A nanobody against the CRISPR-associated endoribonuclease Cas2

An aspartate stood out from a helix in the middle of this site, flanked by leucines, a tyrosine and polar amides. It belonged to Cas2 from an unclassified Cenarchaeum, and the binder was a nanobody, with residues numbered sequentially along each chain. Every structure and outcome here was predicted, and none was measured.

Target sequence: MRNRYIVCYDVADPKRLHKTYKKMNGYGDPVQYSVFQCELSDMELLYMQDDLNGILNLQEDRVLIVNTGPSGNDISKHISTIGAPLKSRGDSAIII

Starting nanobody: EVQLVESGGGLVQAGGSLRLSCVASGISVSLRILAWYRQPPGNERDWVATIGLSQIKYADSVKGRFTVSRDNAKNTLYLQMNSLEPEDTATYYCWDERNNIWGQGTLVTVSS

The two are predicted to dock like this:
């Protein structure tokens, strides 16, 4: 069972921010600055959280992880955007 | 239902030691990212320590004095607190990062 997550991070230090960005590309696709969409099993979520705990300063940085339900669920009716949509690297469209 | 229950708090003199326990139910403490936080009287909750899969991290204010560990057989997270100072006075909470579940807290008072 895989769920879709929206992961938002606020990282104060530029070097940690870069490391966080690189790590998150291993788990999902960017939606916009510091926001990723990830499809993860329970074990993959655990590994992602452990990796982030290793990179972050747990007194200064924060991460919001929103579980949007099983990856097959259509959540588009709960999502609104303003302006141009962000596309992931490699010209793939991000479906939220 | 995931539940965390802290115990072991009490009154201790400065320089003393205390071990807090957090008993988990509904999850195994192995394969979990668990943390200790504390809330001093009249203040916000502060991060103390996190035990993850591959690493353990401590707030600078407690590094070298506090040790977090887990006992899989008892399904319990521990916080060993040594060289206690009056500034360590707080309600201590354990936290399950995955489920965002907090315990009820256990009060530690360090007298000078």
């Amino acid at each position: 069972m895989r769920n879709r997550y929206i992961v938002c991070y606020d990282v104060a230090d530029p070097k940690r921010l870069h490391k966080t960005y690189k790590k998150m590309n291993g788990y999902g696709d960017p939606v916009q600055y510091s926001v990723f969409q990830c499809e993860l099993s329970d074990m993959e979520l655990l590994y992602m959280q452990d990796d982030l705990n290793g990179i972050l300063n747990l007194q200064e940085d924060r991460v919001l992880i929103v579980n949007t339900g099983p990856s097959g669920n259509d959540i588009s009716k709960h999502i609104s955007t303003i302006g141009a949509p962000l596309k992931s690297r490699g010209d793939s469209a991000i479906i939220i | 239902e995931v539940q965390l229950v802290e115990s072991g708090g009490g009154l201790v003199q400065a320089g003393g030691s205390l071990r807090l326990s957090c008993v988990a139910s509904g999850i195994s403490v192995s394969l979990r990212i668990l943390a200790w936080y504390r809330q001093p009287p009249g203040n916000e909750r502060d991060w103390v320590a996190t035990i993850g899969l591959s690493q353990i991290k401590y707030a600078d204010s407690v590094k070298g004095r506090f040790t977090v560990s887990r006992d899989n057989a008892k399904n319990t997270l521990y916080l060993q607190m040594n060289s206690l100072e009056p500034e360590d006075t707080a309600t201590y909470y354990c936290w399950d990062e995955r489920n965002n579940i907090w315990g009820q807290g256990t009060l530690v008072t360090v007298s000078s």

That aspartate was the target's D50. At the outset, the binder's I33 and L53 lay against it and its neighbours, while S54 and Q55 hydrogen-bonded to it. The binder's E97 reached target N53, and its R98 paired with target D42. Beyond the helix, binder K57 bonded to the target backbone and binder W47 covered target L58 and Q59. Each mutant was compared with the current lead, initially this design.

1. I33N/R98L scored far below the lead, and the mutant could not be placed reliably. Binder I33 had rested on target L46, Q49 and D50, and R98 had formed the salt bridge to D42. Giving up a greasy contact and a charge pair together may have been too much here.

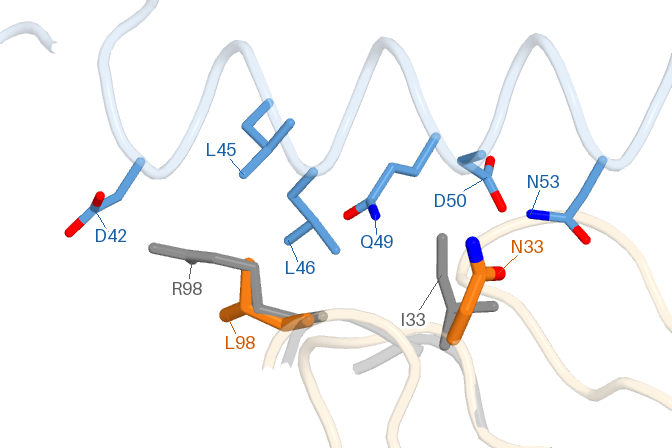
I33N/R98L overlaid on the earlier pose near target D42, L46 and D50, with old side chains gray, new ones orange and target residues blue. Here and below, any dashes link polar atoms that lie close in one sampled model; the text counts only contacts that most of the models share.

2. S54T/E97L was expected to hurt badly, and left the binding mode uncertain. The binder's serine had hydrogen-bonded to target D50 and its glutamate to target N53. Leucine cannot make such a side-chain bond, and threonine's extra methyl may have crowded the aspartate.

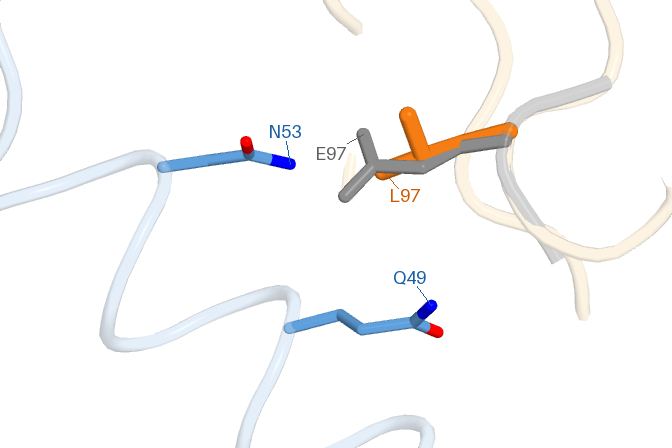
E97L beside target Q49 and N53.

3. Q55S/E97Q scored level with the lead, which stayed. Binder position 55 lost its hydrogen bonds to target D50 and found no lasting partner. Q97 kept the bond to target N53 and also leaned on Q49, so that bond apparently needed no charge.

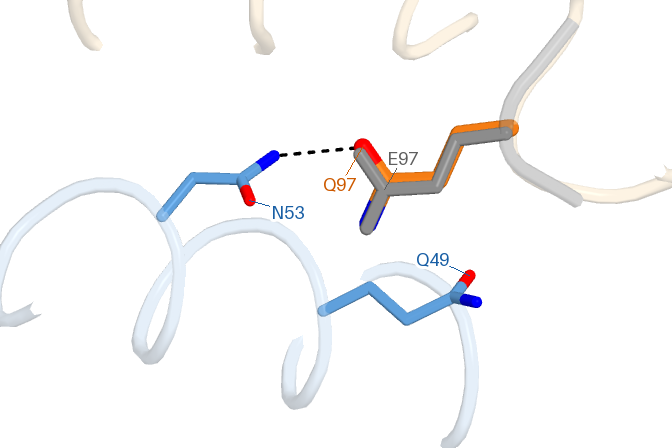
E97Q with target Q49 and N53.

4. I33F/S54A made little difference to the score and was not kept. The nanobody, however, docked differently. Its F33 lay on target K23, G26 and Y27, while A54 touched Y27 and bonded backbone to backbone with G26. The tie therefore said little about how either residue suited the original site.

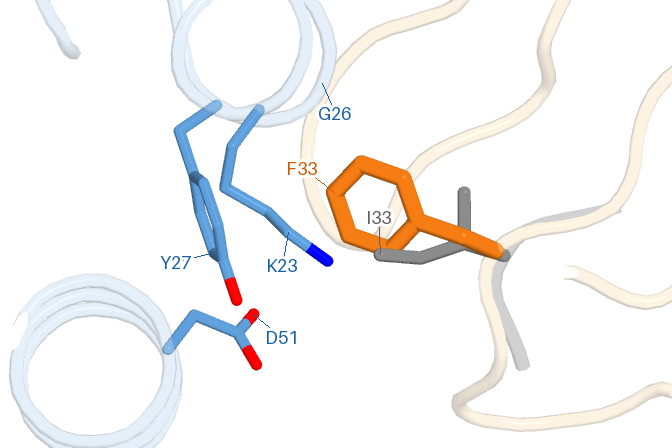
I33F near target K23, G26 and Y27, with the old binder overlaid on the new pose.

5. L31D/Q55S fell far below the lead, with no dependable placement. Binder L31 had only grazed target L46, and Q55 had bonded to D50. Since Q55S had been tolerated in mutant 3, suspicion fell on the new acid near an acidic helix, although it was never tested alone.

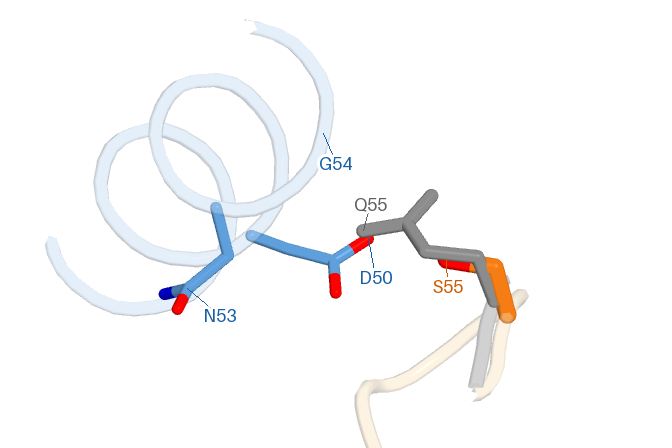
Q55S overlaid on the earlier pose by target D50, N53 and G54.

6. I33L/Q55S was also expected to hurt greatly, and no clear complex emerged. Leucine kept the binder's position 33 greasy but changed its shape against target L46, Q49 and D50, while serine gave up glutamine's reach to D50. Hydrophobicity alone seemed insufficient.

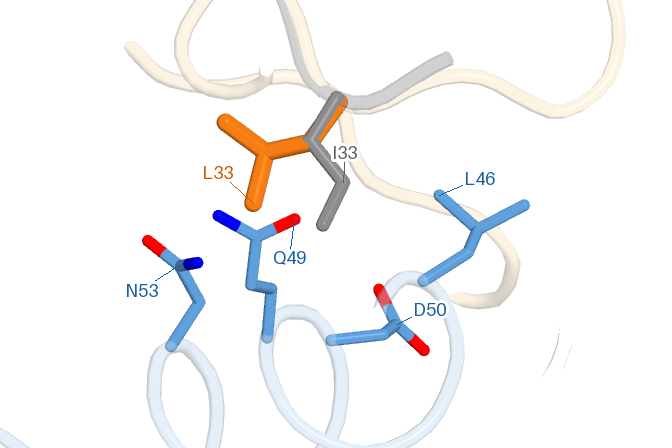
I33L overlaid on the earlier pose among target L46, Q49, D50 and N53.

7. L31R/S54A scored far lower, leaving the docking unresolved. Arginine put a long, charged chain where the binder had brushed target L46. Alanine removed the hydroxyl that served target D50, a plausible cost, though the two effects could not be separated.

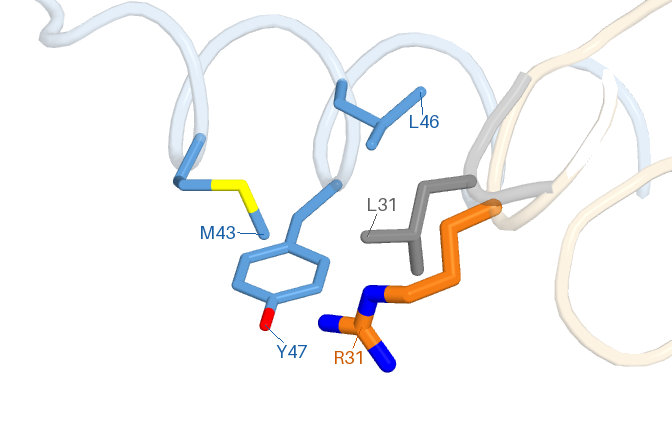
L31R overlaid on the earlier pose near target M43, L46 and Y47.

8. With L31M/I33T, the score dropped steeply and the pose became unreliable. Methionine was a mild change at the binder's glancing contact with target L46. Threonine kept isoleucine's branching but offered less carbon to target L46, Q49 and D50, perhaps with no polar bond in return.

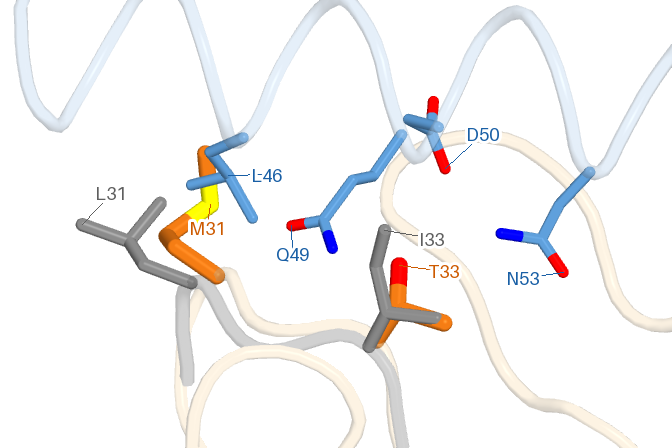
L31M/I33T overlaid on the earlier pose by target L46, Q49, D50 and N53.

9. L31Y/T50G landed far below the lead, without a trustworthy complex. Binder L31 had been marginal to target L46, as had binder T50 to target N53 and L58, so lost contacts explained little. Glycine may have loosened the strand leading into CDR2.

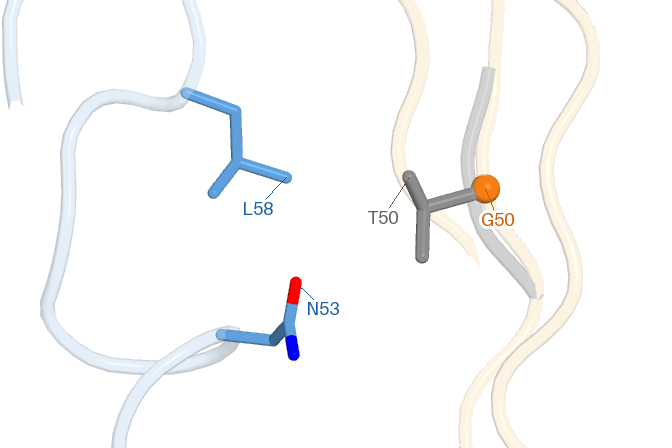
T50G overlaid on the earlier pose beside target N53 and L58.

10. I33N/E97Q scored far above the lead and replaced it. Binder N33 still rested on target D50 and now hydrogen-bonded to the backbone of L46. Q97 held target N53 and lay along Q49, while binder Q55 rearranged to cover D50 and G54, bonding to D50 through its own backbone. The new anchor, together with one fewer acid facing an acidic helix, plausibly explained the gain. Each mutation had appeared before without improvement, so the pairing seemed to matter.

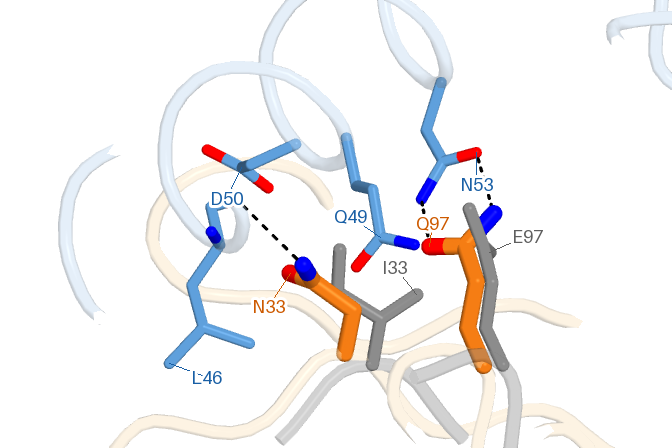
I33N/E97Q with target L46, Q49, D50 and N53.

11. N33Y/K57N was expected to hurt severely, and gave no settled arrangement. A large ring replaced the binder's amide bond to target L46. Asparagine was also probably too short to follow binder K57, whose amine had reached the backbone of target N53, G54 and L56.

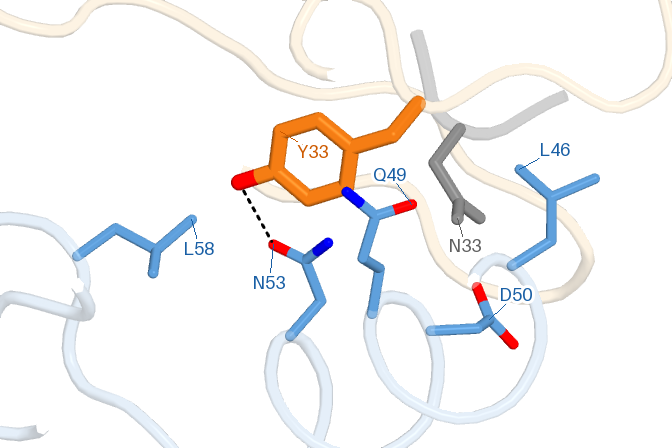
N33Y among target L46, Q49, D50, N53 and L58.

12. N33Y/Q55A likewise scored far below the current lead, its position on the target in doubt. The binder again lost the amide that bonded to target L46, and alanine offered less surface to D50 and G54. Tyrosine was the common factor, suggesting a poor fit against the helix.

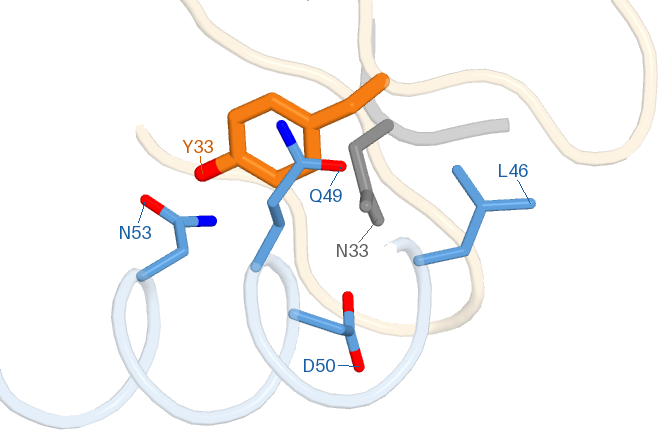
N33Y beside target L46, Q49, D50 and N53.

13. L53F/S54D came out far below the lead, with no credible docking. Binder L53 had nestled against target L46, Y47 and D50, where a ring might not fit. Binder S54 had bonded to D50, and an aspartate there would be expected to repel it.

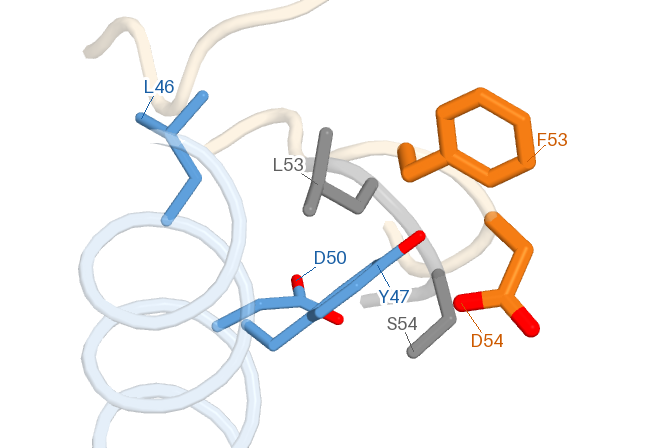
L53F/S54D overlaid on the earlier pose by target L46, Y47 and D50.

14. N33D/T50I brought a large drop in score and an indeterminate pose. Unlike asparagine, a charged aspartate could not donate a hydrogen bond to the backbone of target L46, and it would sit beside D50. Isoleucine added bulk where binder T50 had met target N53.

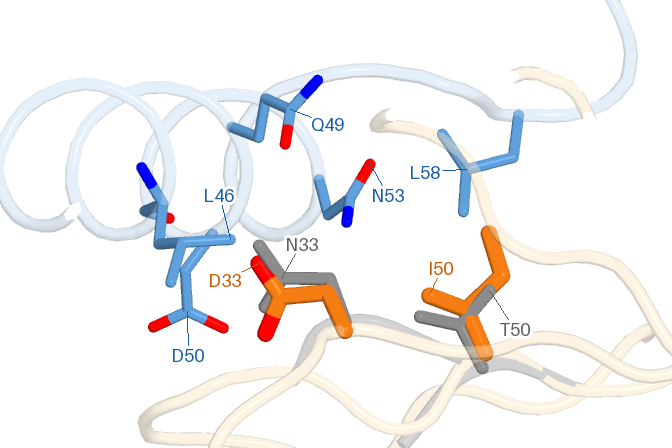
N33D/T50I overlaid on the earlier pose near target L46, D50, N53 and L58.

15. L53I/Q55E scored far below the lead, although the pose survived. Binder I53 retained leucine's contacts with target L46, Y47 and D50. E55 lost D50 and scarcely reached G54, and binder R98 slipped off target L46. Repulsion between E55 and D50 was the likelier cause, though unproven.

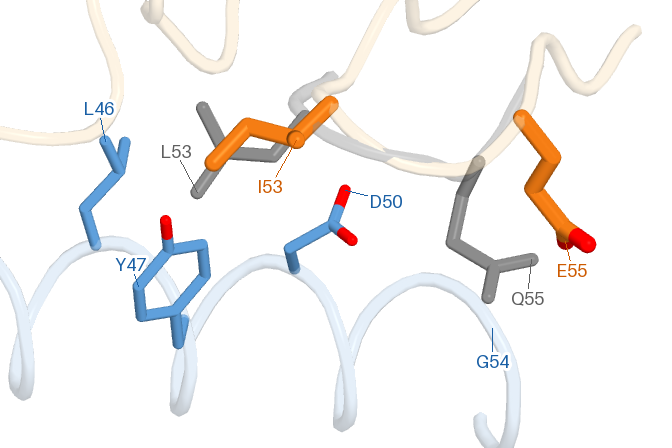
L53I/Q55E with target L46, Y47, D50 and G54.

16. G52S/R98L was expected to help, and became the current lead. Binder S52 added a hydrogen bond to target D50, which glycine had hardly touched. L98 gave up the D42 salt bridge but stayed on target L45 and L46, a natural match for leucine. Binder Q55 shifted from D50 toward target N53, K57 settled against G54, and the backbone of binder D60 bonded to target Q59. R98L had also been in mutant 1, so its surroundings apparently mattered.

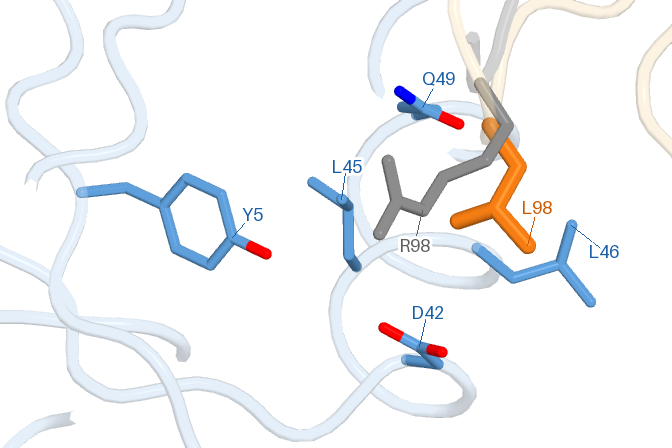
R98L near target D42, L45, L46 and Q49.

17. T50W/K57R scored far below the new lead and could not be docked with any certainty. Tryptophan was probably too large where binder T50 had skimmed target N53 and L58. Arginine kept the charge, but its flat tip may have suited the backbone of target N53, G54 and L56 less well than lysine's compact amine.

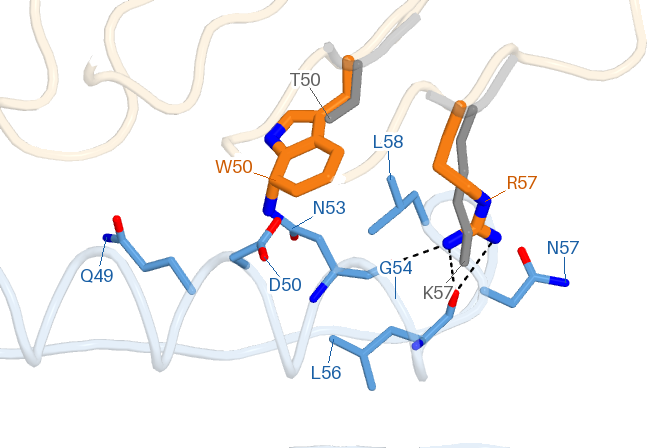
T50W/K57R beside target N53, G54, L56 and L58.

18. Q55S/N99S scored above the lead and took its place. Binder S55 only brushed target D50, N53 and G54, and position 99 had no persistent contact before or after. Binder S52 gained a hydrogen bond to target N53, while Q97 lost a backbone bond to Q49. The smaller S55 may have made room, but the contacts did not clearly explain the gain.

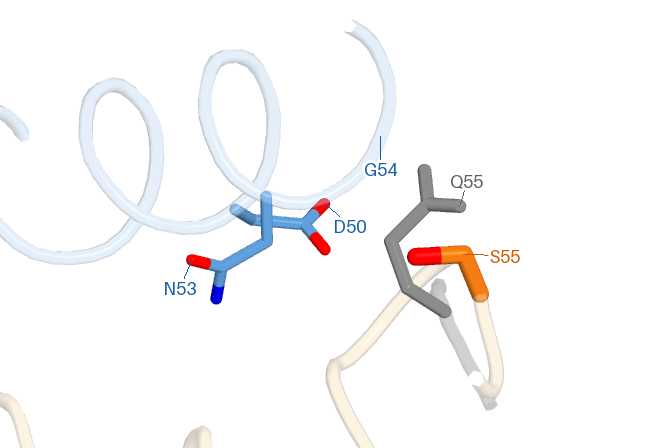
Q55S with target D50, N53 and G54.

19. L53T/S54P was expected to hurt heavily, and no convincing complex formed. Threonine offered less hydrophobic surface to target L46 and Y47. Proline has neither a hydroxyl nor a backbone NH, so it could not reproduce binder S54's bonds to target D50.

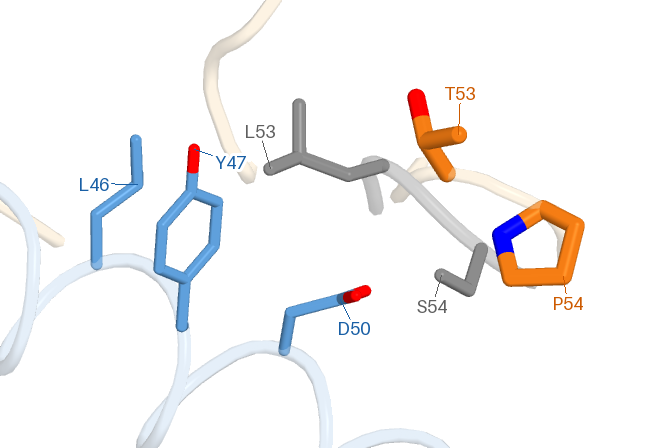
L53T/S54P overlaid on the earlier pose by target L46, Y47 and D50.

The best design was mutant 18, carrying I33N/G52S/Q55S/E97Q/R98L/N99S. It scored far above the start, with a confidently predicted interface.

Final nanobody: EVQLVESGGGLVQAGGSLRLSCVASGISVSLRNLAWYRQPPGNERDWVATISLSSIKYADSVKGRFTVSRDNAKNTLYLQMNSLEPEDTATYYCWDQLSNIWGQGTLVTVSS

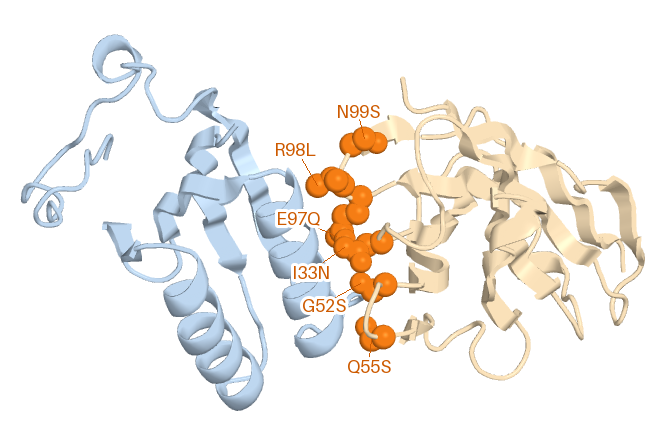
The final complex, with the target pale blue, the binder pale orange and side chains that differ from the start as orange spheres.

The predictions favored surrounding target D50 with hydrogen-bond donors, supplied by the binder's S52 and S54 and the backbone of its L53. They favored neutral amides against the helix, with binder N33 bonding to the backbone of target L46 and binder Q97 to target N53. Binder leucines at 53 and 98 covered target L45, L46 and Y47, and the D42 salt bridge proved dispensable. At the adjoining loop, binder K57 held the target backbone while W47, T50, A59 and D60 met target L58 and Q59.

The predictions disfavored mutants that brought acids near target D50, put bulky rings at binder positions 33, 50 or 53, or replaced binder L31, S54 or K57. Because mutations came in pairs, these were warnings about combinations. Overall, the modelled site preferred small polar donors around its aspartate, leucines on its hydrophobic flank and a lysine at the end of its helix.